Designing a nanobody against a GST N-terminal domain-containing protein from Hyphomicrobiales

The surface this nanobody covers on its target, a GST N-terminal domain-containing protein from Hyphomicrobiales, spans a loop bearing lysine and tryptophan, the helix that follows it, and a neighbouring strand and loop carrying glutamates.

Target sequence: MLKLELIHKWACPYSARVRDFIEERGLQDRIAYLEVNETEGAKDRLAQLTGKTQVPCLVVDGEPILESRDIIQWLEQNTGGAQGAARA

Starting nanobody: EVQLVESGGGLVQPGGSLTLSCAASGFAAYEYEMAWYRQAPGKKRELVAGIGRLGGTDYMDSVKGRFTISRDNAKNSVYLQMNSLRAEDTAVYYCAAWGSGSPSPSYWGQGTLVTVSS

Predicted structure:
């Protein structure tokens, strides 16, 4: 099972776009949310993985994806099948 | 008991300015991450500008340089200064705040309408 972490800020528009997408697709139970100002160590983990302060960042089994557009595309391509009628 | 009340919306010509206000009651605004969202007719609600507990701000690209979010702790209020308004800024604007533990804001105002039209 893939470990998915979203490093984000609550009041960031691009973080919000990713969170909204996650909720629309019912994926929130698969995501660990690491808020950079509230979660201990989240800033350090972001810097270690990316060398940047940029959020949002989706971490897929330890590999970072930056840019909300790329994150949404990855989620769409790799998690979309789980949201169908089988979840009823 | 917790309330967010927006004001300052109205009709304005393109290129004009408006200041939106969000008065918070039942909690101290500086203790929460707060934001302005907007919802245009037929569109999904989107976060436009945010302000953190330590004063850091974030903006969507289309409003950077035109909109400014700020907070006045003495008045327990958050503001959105909107300059160089465009037709695409027409929307209902909502003030929002995050409480504990949820990806979605815990508190929302009722909204204030901004119409940008010649």
């Amino acid at each position: 099972m893939l470990k998915l972490e979203l490093i984000h800020k609550w009041a960031c528009p691009y973080s919000a776009r990713v969170r909204d997408f996650i909720e629309e697709r019912g994926l929130q139970d698969r995501i660990a949310y690491l808020e950079v100002n509230e979660t201990e160590g989240a800033k350090d983990r972001l810097a270690q993985l990316t060398g940047k302060t940029q959020v949002p960042c989706l971490v897929v089994d330890g590999e970072p994806i930056l840019e909300s557009r790329d994150i949404i595309q990855w989620l769409e391509q790799n998690t979309g099948g789980a949201q169908g009628a089988a979840r009823a | 008991e917790v309330q967010l009340v927006e004001s300052g919306g109205g009709l304005v010509q393109p290129g004009g300015s408006l200041t939106l206000s969000c008065a918070a009651s039942g909690f101290a605004a500086y203790e929460y991450e707060m934001a302005w969202y907007r919802q245009a007719p037929g569109k999904k609600r989107e976060l436009v500008a945010g302000i953190g507990r330590l004063g850091g701000t974030d903006y969507m690209d289309s409003v950077k340089g035109r909109f400014t979010i700020s907070r006045d702790n003495a008045k327990n209020s958050v503001y959105l200064q909107m300059n160089s308004l465009r037709a695409e800024d027409t929307a209902v604007y909502y003030c929002a705040a995050w409480g504990s533990g949820s990806p979605s804001p815990s508190y929302w105002g009722q909204g204030t309408l901004v119409t940008v039209s010649s």

Numbering is sequential along each chain and follows no antibody scheme. Structures and outcomes alike are computed rather than measured, with each effect drawn from a comparison of predicted interfaces.

At the start, the binder's framework meets target A11 to Y14, A16 and E24, while CDR2 forms salt bridges with target K9 and E38. CDR1 and CDR3 both lie against target W10, and CDR3 also reaches target R19, E23 and Y33. Each step mutates the best design so far, called the parent.

Step 1. Does S106→T in CDR3 sacrifice predicted binding strength?

Result: No, predicted strength is about the same. Neither serine nor the slightly bulkier threonine makes a lasting contact with the target, which probably explains the lack of effect. The parent is kept.

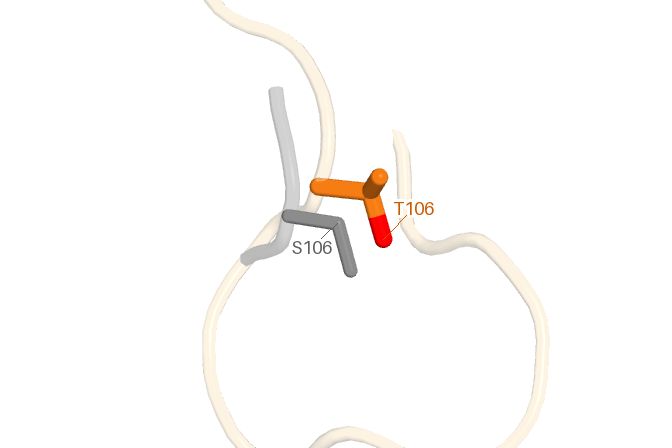
S106→T, with the old side chain gray and the new one orange; target residues, blue in the close-ups, are too distant to appear here. Only one of the repeated predictions is pictured each time, with dashes for its possible hydrogen bonds; the text counts only contacts that most of the models share.

Step 2. With R53→K in CDR2, is the binder expected to become less sticky toward the target?

Result: No, it is modelled as about equally sticky. Lysine keeps the salt bridge that arginine makes with target E38, suggesting that either positive side chain serves. The parent retains R53.

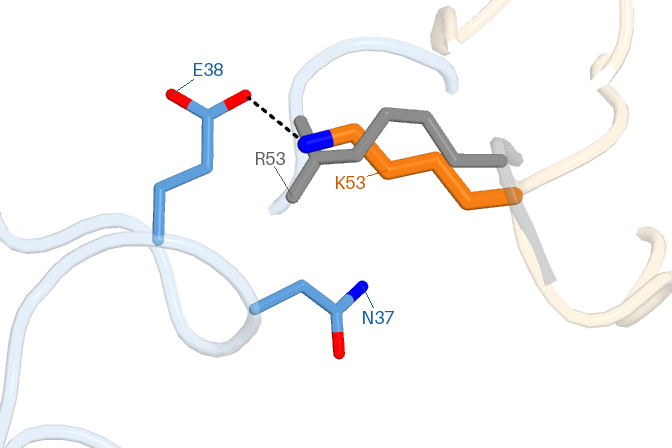
R53→K beside target N37 and E38.

Step 3. Consider W98→L in CDR3. Does it raise, lower or preserve predicted binding?

Result: It lowers it greatly. The binder's tryptophan rests against target W10 and A11, whereas the leucine variant cannot be placed reliably on the target. The broad indole ring probably supplies a packing surface that leucine cannot match. The mutation is dropped.

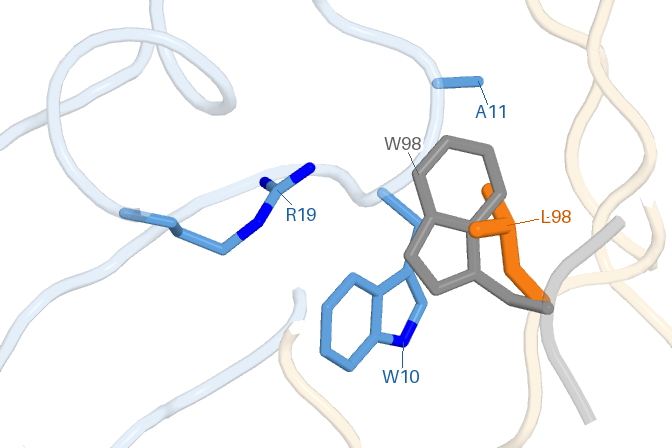
W98→L with target W10, A11 and R19.

Step 4. Do Y59→M in CDR2 and W98→I and P103→Y in CDR3 sacrifice predicted strength?

Result: Yes, a great deal, and the parent stands. In the parent, Y59 grazes target P13 and Y14, W98 meets target W10 and A11, and P103 lies against target Y33 with a backbone hydrogen bond to target R19. The variant has no dependable binding arrangement. Losing W98 is a plausible cause, given step 3, but the mutations cannot be judged separately.

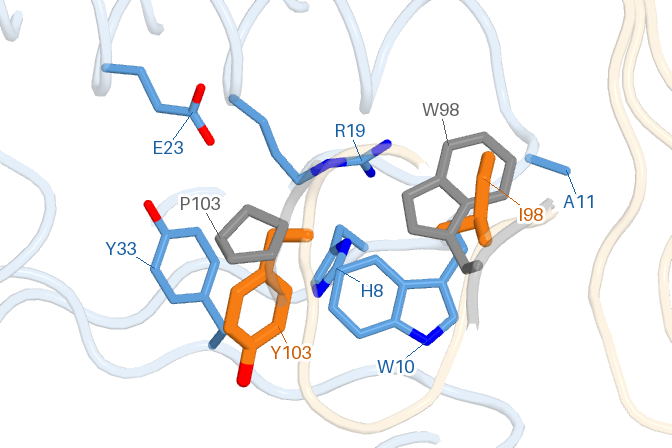
P103→Y and W98→I laid onto the parent's pose, near target W10, A11, R19 and Y33.

Step 5. With G101→R in CDR3, does the modelled binder become less sticky?

Result: No, it is predicted to be stickier. Glycine makes no steady contact, while arginine brushes target W10, E38 and T39. A long, positive side chain may suit the acidic surface around target E38, though such light contacts do not fully explain the gain. This variant becomes the parent.

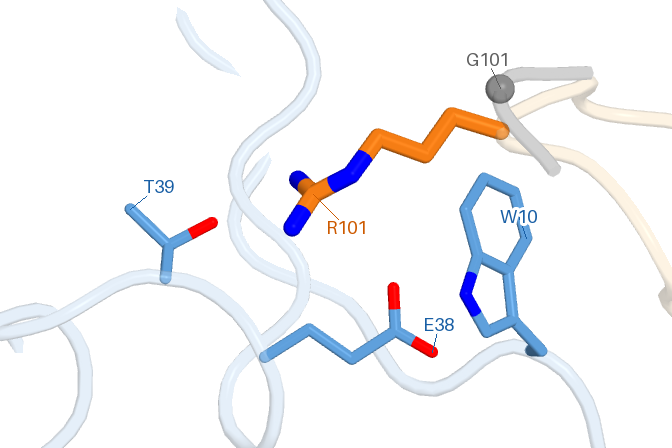
G101→R near target W10, E38 and T39.

Step 6. Consider G52→D in CDR2 with S104→F and S106→T in CDR3. Do they raise, lower or preserve predicted binding?

Result: They raise it, and all three are carried forward. Where glycine has no stable contact, D52 lies against target K9 and forms a salt bridge, joining binder D58 at that lysine. F104 trades serine's hydrogen bond to target E23 for packing against it, and T106 stays clear of the target.

Elsewhere, binder E33 and R101 gain hydrogen bonds to the backbones of target A11 and E38 respectively, although E33 also nears the like charge of E38 and binder P103 stops packing against target R19. The new salt bridge is an appealing explanation, but this step does not isolate it.

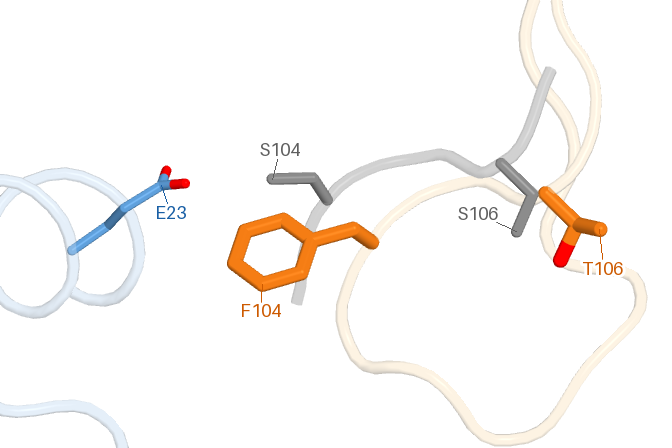
S104→F and S106→T, with target E23.

Step 7. Do E33→A in CDR1 and R101→E and S102→Y in CDR3 sacrifice predicted strength?

Result: Yes, predicted strength falls, and none is kept. Binder A33 still meets target W10 but cannot hydrogen-bond to the A11 backbone as glutamate does. E101 loses the bond to the backbone of target E38, and Y102 loses the backbone hydrogen bond linking S102 to target W10. These losses may outweigh any relief from removing binder E33's charge near target E35 and E38.

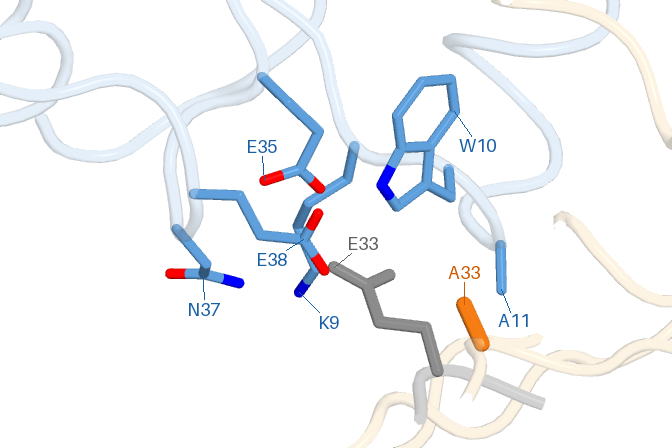
E33→A among target W10, A11, E35 and E38.

Step 8. With P103→I in CDR3, is the binder predicted to be less sticky?

Result: Yes, less sticky in the model, so proline stays. Isoleucine sits against target R19 and Y33 but loses the backbone hydrogen bond to R19. The bonds from binder R101 to target E38 and binder S102 to target W10 also disappear. Proline's ring restricts the backbone and may hold this loop in a shape that supports all three.

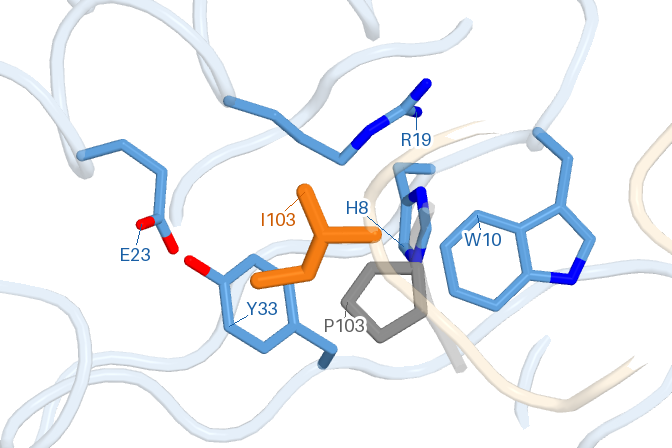
P103→I near target W10, R19 and Y33.

Step 9. Consider W98→L again, now in the current parent. Does it raise, lower or preserve predicted binding?

Result: It lowers it, though less severely than in step 3, and W98 stays. Leucine still contacts target W10 and A11, but binder R101 and S102 lose their hydrogen bonds to the target. The larger ring may help position the rest of CDR3.

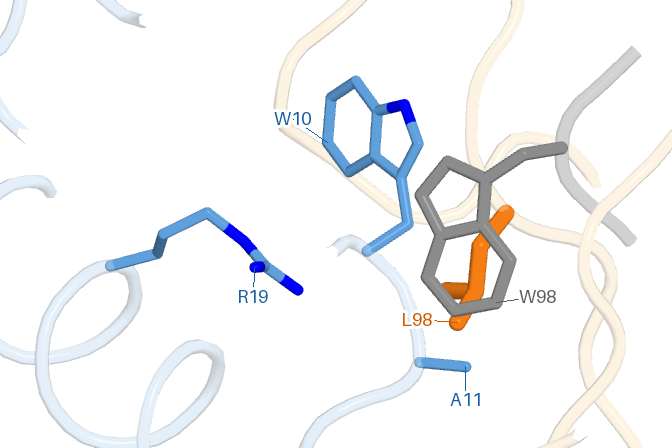
W98→L in the current parent, with target W10, A11 and R19.

Step 10. Do D52→Y in CDR2 and W98→V and S102→M in CDR3 sacrifice predicted strength?

Result: Yes, heavily, and the parent is unchanged. The binder shifts on the target. Y52 gives up the salt bridge with target K9 to lie against target W10, E35 and N37, hydrogen-bonding to E35. V98 reaches target W10 but no longer A11, and M102 exchanges the backbone bond to W10 for contact with target Q28 and Y33. The new contacts apparently fail to replace the old ones.

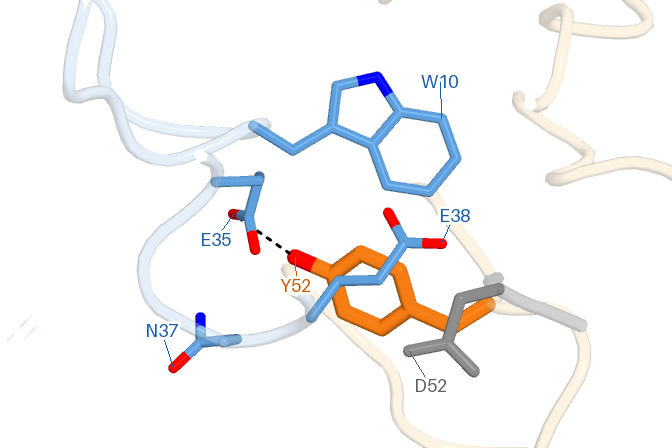
D52→Y with the parent laid onto the new pose, near target W10, E35, N37 and E38.

Step 11. With G50→S and Y59→E in CDR2 and F104→I in CDR3, does the modelled binder become less sticky?

Result: Yes, it is predicted to be far less sticky, and the set is discarded. In the parent, G50 skims target A11, Y59 skims target P13 and Y14, and F104 leans on target E23. The variant settles into no reliable position. Crowding at position 50 or the loss of either aromatic ring could be responsible, but the contacts cannot tell us.

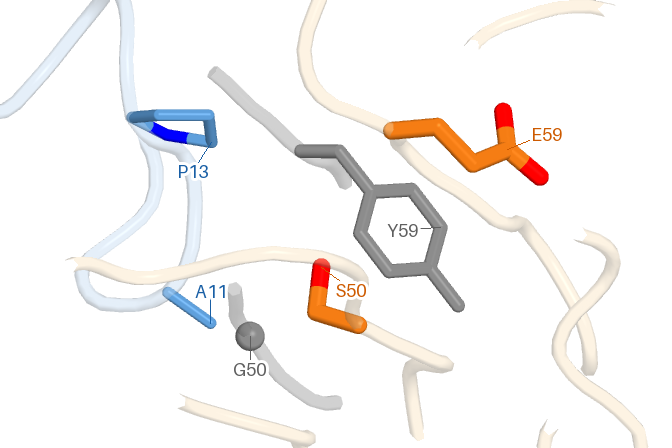
G50→S and Y59→E beside target A11 and P13.

Step 12. Consider W98→I, R101→H and P103→I, all in CDR3. Do they raise, lower or preserve predicted binding?

Result: They lower it greatly, and the parent stands. I98 touches target W10 but loses A11, and H101 has no lasting contact in place of the bond to target E38. I103 meets target W10 and R19, giving up target Y33 and the backbone bond to R19. Binder S102 loses its bond too, suggesting a broadly disturbed loop.

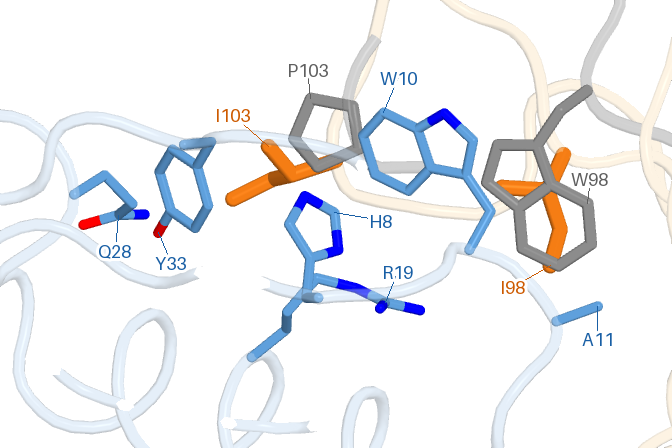
P103→I and W98→I with target W10, A11, R19 and Y33.

Step 13. Does W98→Y in CDR3 sacrifice predicted strength?

Result: Yes, by a wide margin, so tryptophan is retained. Tyrosine keeps contact with target W10 and A11 and even adds a hydrogen bond to the W10 backbone. Binder E33 and D52 also gain hydrogen bonds, while R101 loses its bond to target E38. The contacts do not explain so large a drop, but an aromatic ring alone appears insufficient here.

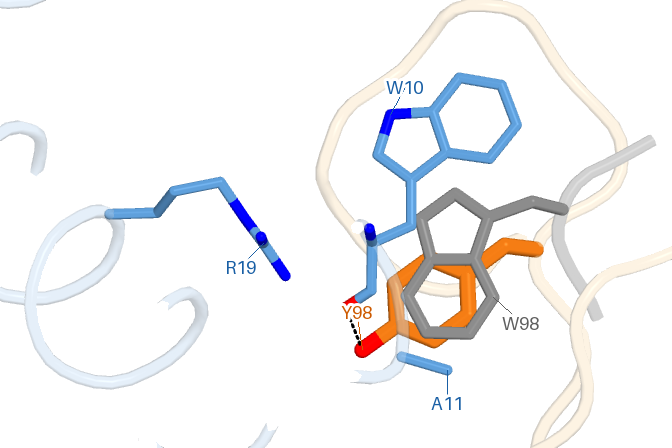
W98→Y beside target W10, A11 and R19.

Step 14. With S100→G, R101→H and P103→G in CDR3, is the binder expected to be less sticky?

Result: Yes, less sticky by prediction, and none is adopted. Position 100 loses its faint touch on target W10, H101 loses the bond to target E38, and G103 loses both the bond to target R19 and the packing against target Y33. Two added glycines may loosen the loop, and new hydrogen bonds from binder E33, D52 and R53 do not appear to compensate.

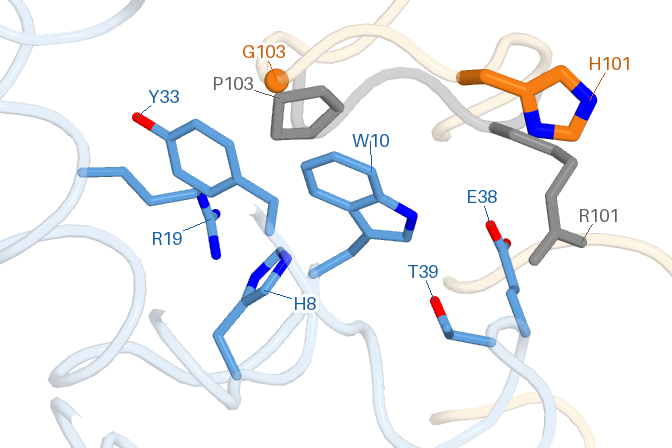
P103→G and R101→H near target W10, R19, Y33 and E38.

Step 15. Consider S100→G, S102→Q and P103→T in CDR3. Do they raise, lower or preserve predicted binding?

Result: They lower it sharply, and the parent is kept. G100 grazes target W10 much as serine does. T103 keeps proline's contacts with target R19 and Y33 and adds a hydrogen bond to target E23. However, Q102 lacks the backbone bond to target W10, and binder R101 loses its bond to target E38. Those two links may matter more than the additions.

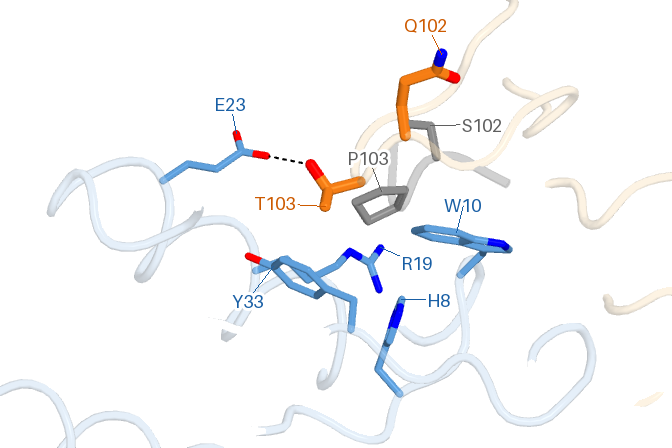
P103→T and S102→Q with target W10, R19, E23 and Y33.

Step 16. Do D58→S in CDR2 and R101→Y and P103→A in CDR3 sacrifice predicted strength?

Result: Yes, the predicted loss is large, and all three are dropped. S58 forfeits the salt bridge with target K9 and the packing against target C12. Y101 only brushes target W10 and E38, without arginine's hydrogen bond, while A103 keeps the backbone bond to target R19 but leaves target Y33. With several contacts lost together, no single mutation can be blamed.

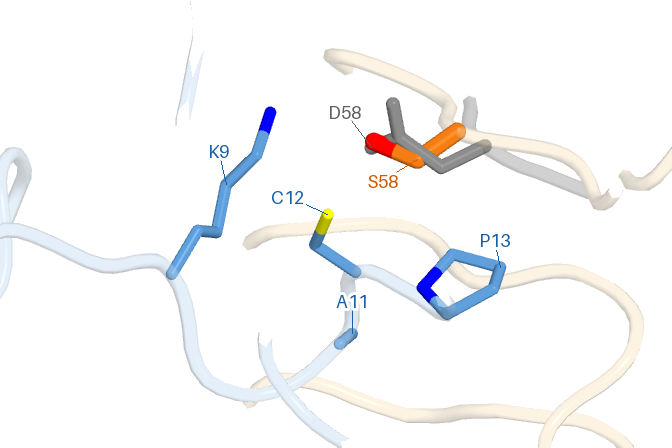
D58→S near target K9, A11, C12 and P13.

Step 17. With E33→M in CDR1, G56→Y in CDR2 and P103→R in CDR3, does the modelled binder become less sticky?

Result: Yes, much less sticky in the model, so the parent remains. M33 lies against target W10 and A11 without glutamate's hydrogen bond. Y56 meets target N37, where glycine only grazes target K9, and R103 keeps proline's partners while adding target W10. The binder shifts, breaking its K44 salt bridge to target E24 and taking its L47 off target A11 and C12. The added bulk may come at the framework's expense.

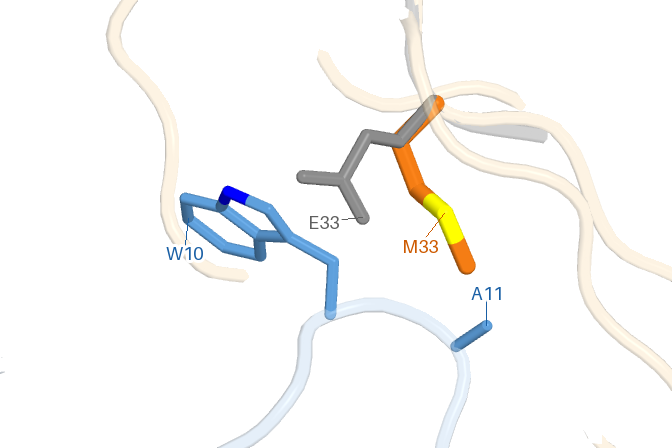
E33→M with the parent laid onto the new pose, beside target W10 and A11.

Step 18. Consider E33→Y in CDR1. Does it raise, lower or preserve predicted binding?

Result: It lowers it greatly, and E33 stays. Tyrosine removes a negative charge near target E35 and E38 and hydrogen-bonds to both, which looks favorable. Yet the bond to the backbone of target A11 is lost, binder D52 parts from target K9, and binder R101 loses its bond to E38. The large ring probably displaces its neighbours' interactions.

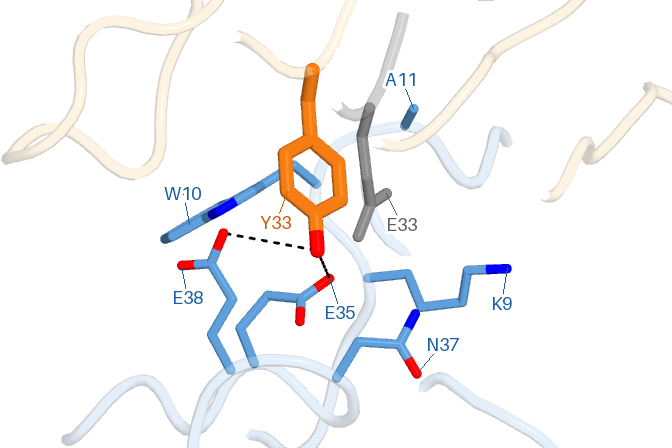
E33→Y among target K9, W10, A11, E35 and E38.

Step 19. Does G56→V in CDR2 sacrifice predicted strength?

Result: No, predicted strength is roughly preserved. Valine, like glycine, only grazes target K9, so this position seems to have room for a small branched side chain. Binder E33 gains packing against target A11 and binder D52 a hydrogen bond to target N37, without clear benefit. The parent is kept.

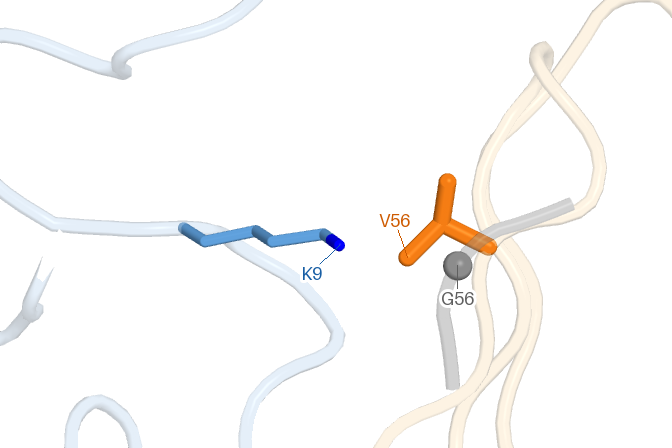
G56→V beside target K9.

The best design overall comes from step 6. It carries G52→D, G101→R, S104→F and S106→T, and is predicted to bind far better than the starting nanobody.

Final nanobody: EVQLVESGGGLVQPGGSLTLSCAASGFAAYEYEMAWYRQAPGKKRELVAGIDRLGGTDYMDSVKGRFTISRDNAKNSVYLQMNSLRAEDTAVYYCAAWGSRSPFPTYWGQGTLVTVSS

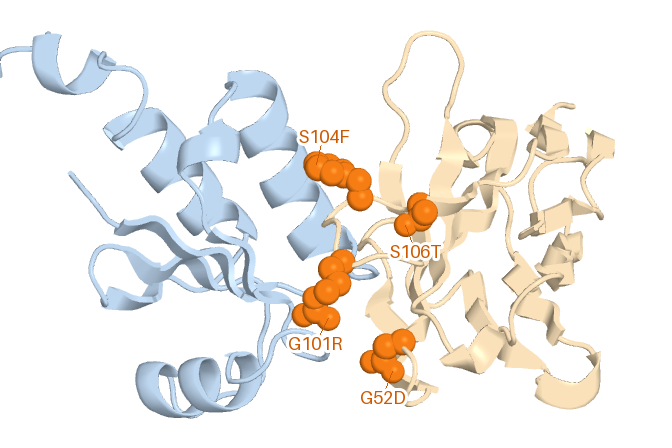
The final complex, with the target pale blue, the binder pale orange and the side chains that differ from the start as orange spheres.

The predictions favor a binder built around target W10 and A11. Binder position 98 calls for tryptophan, since leucine and tyrosine each fall short as single mutations. Further along CDR3, they favor R101 bonded to the backbone of target E38, S102 with its backbone bond to target W10, and a rigid P103 at target R19 and Y33. Glutamate is preferred at binder position 33 despite the nearby acids, perhaps because it bonds to the target A11 backbone without crowding its neighbours.

Around this center, the favored design pairs charges: binder D52 and D58 with target K9, and a positive residue at 53 with target E38. D52 arrives together with F104, so their separate worth is unknown. Framework K44, L47, M60 and D61 cover the target's helix and the loop before it, though none is tested by mutation. Binder positions 56 and 106 tolerate modest changes.

The predictions argue against shrinking binder W98, replacing P103 or putting a bulky ring at 33, and more generally against gaining new contacts at the cost of the CDR3 hydrogen bonds or the salt bridges to target K9.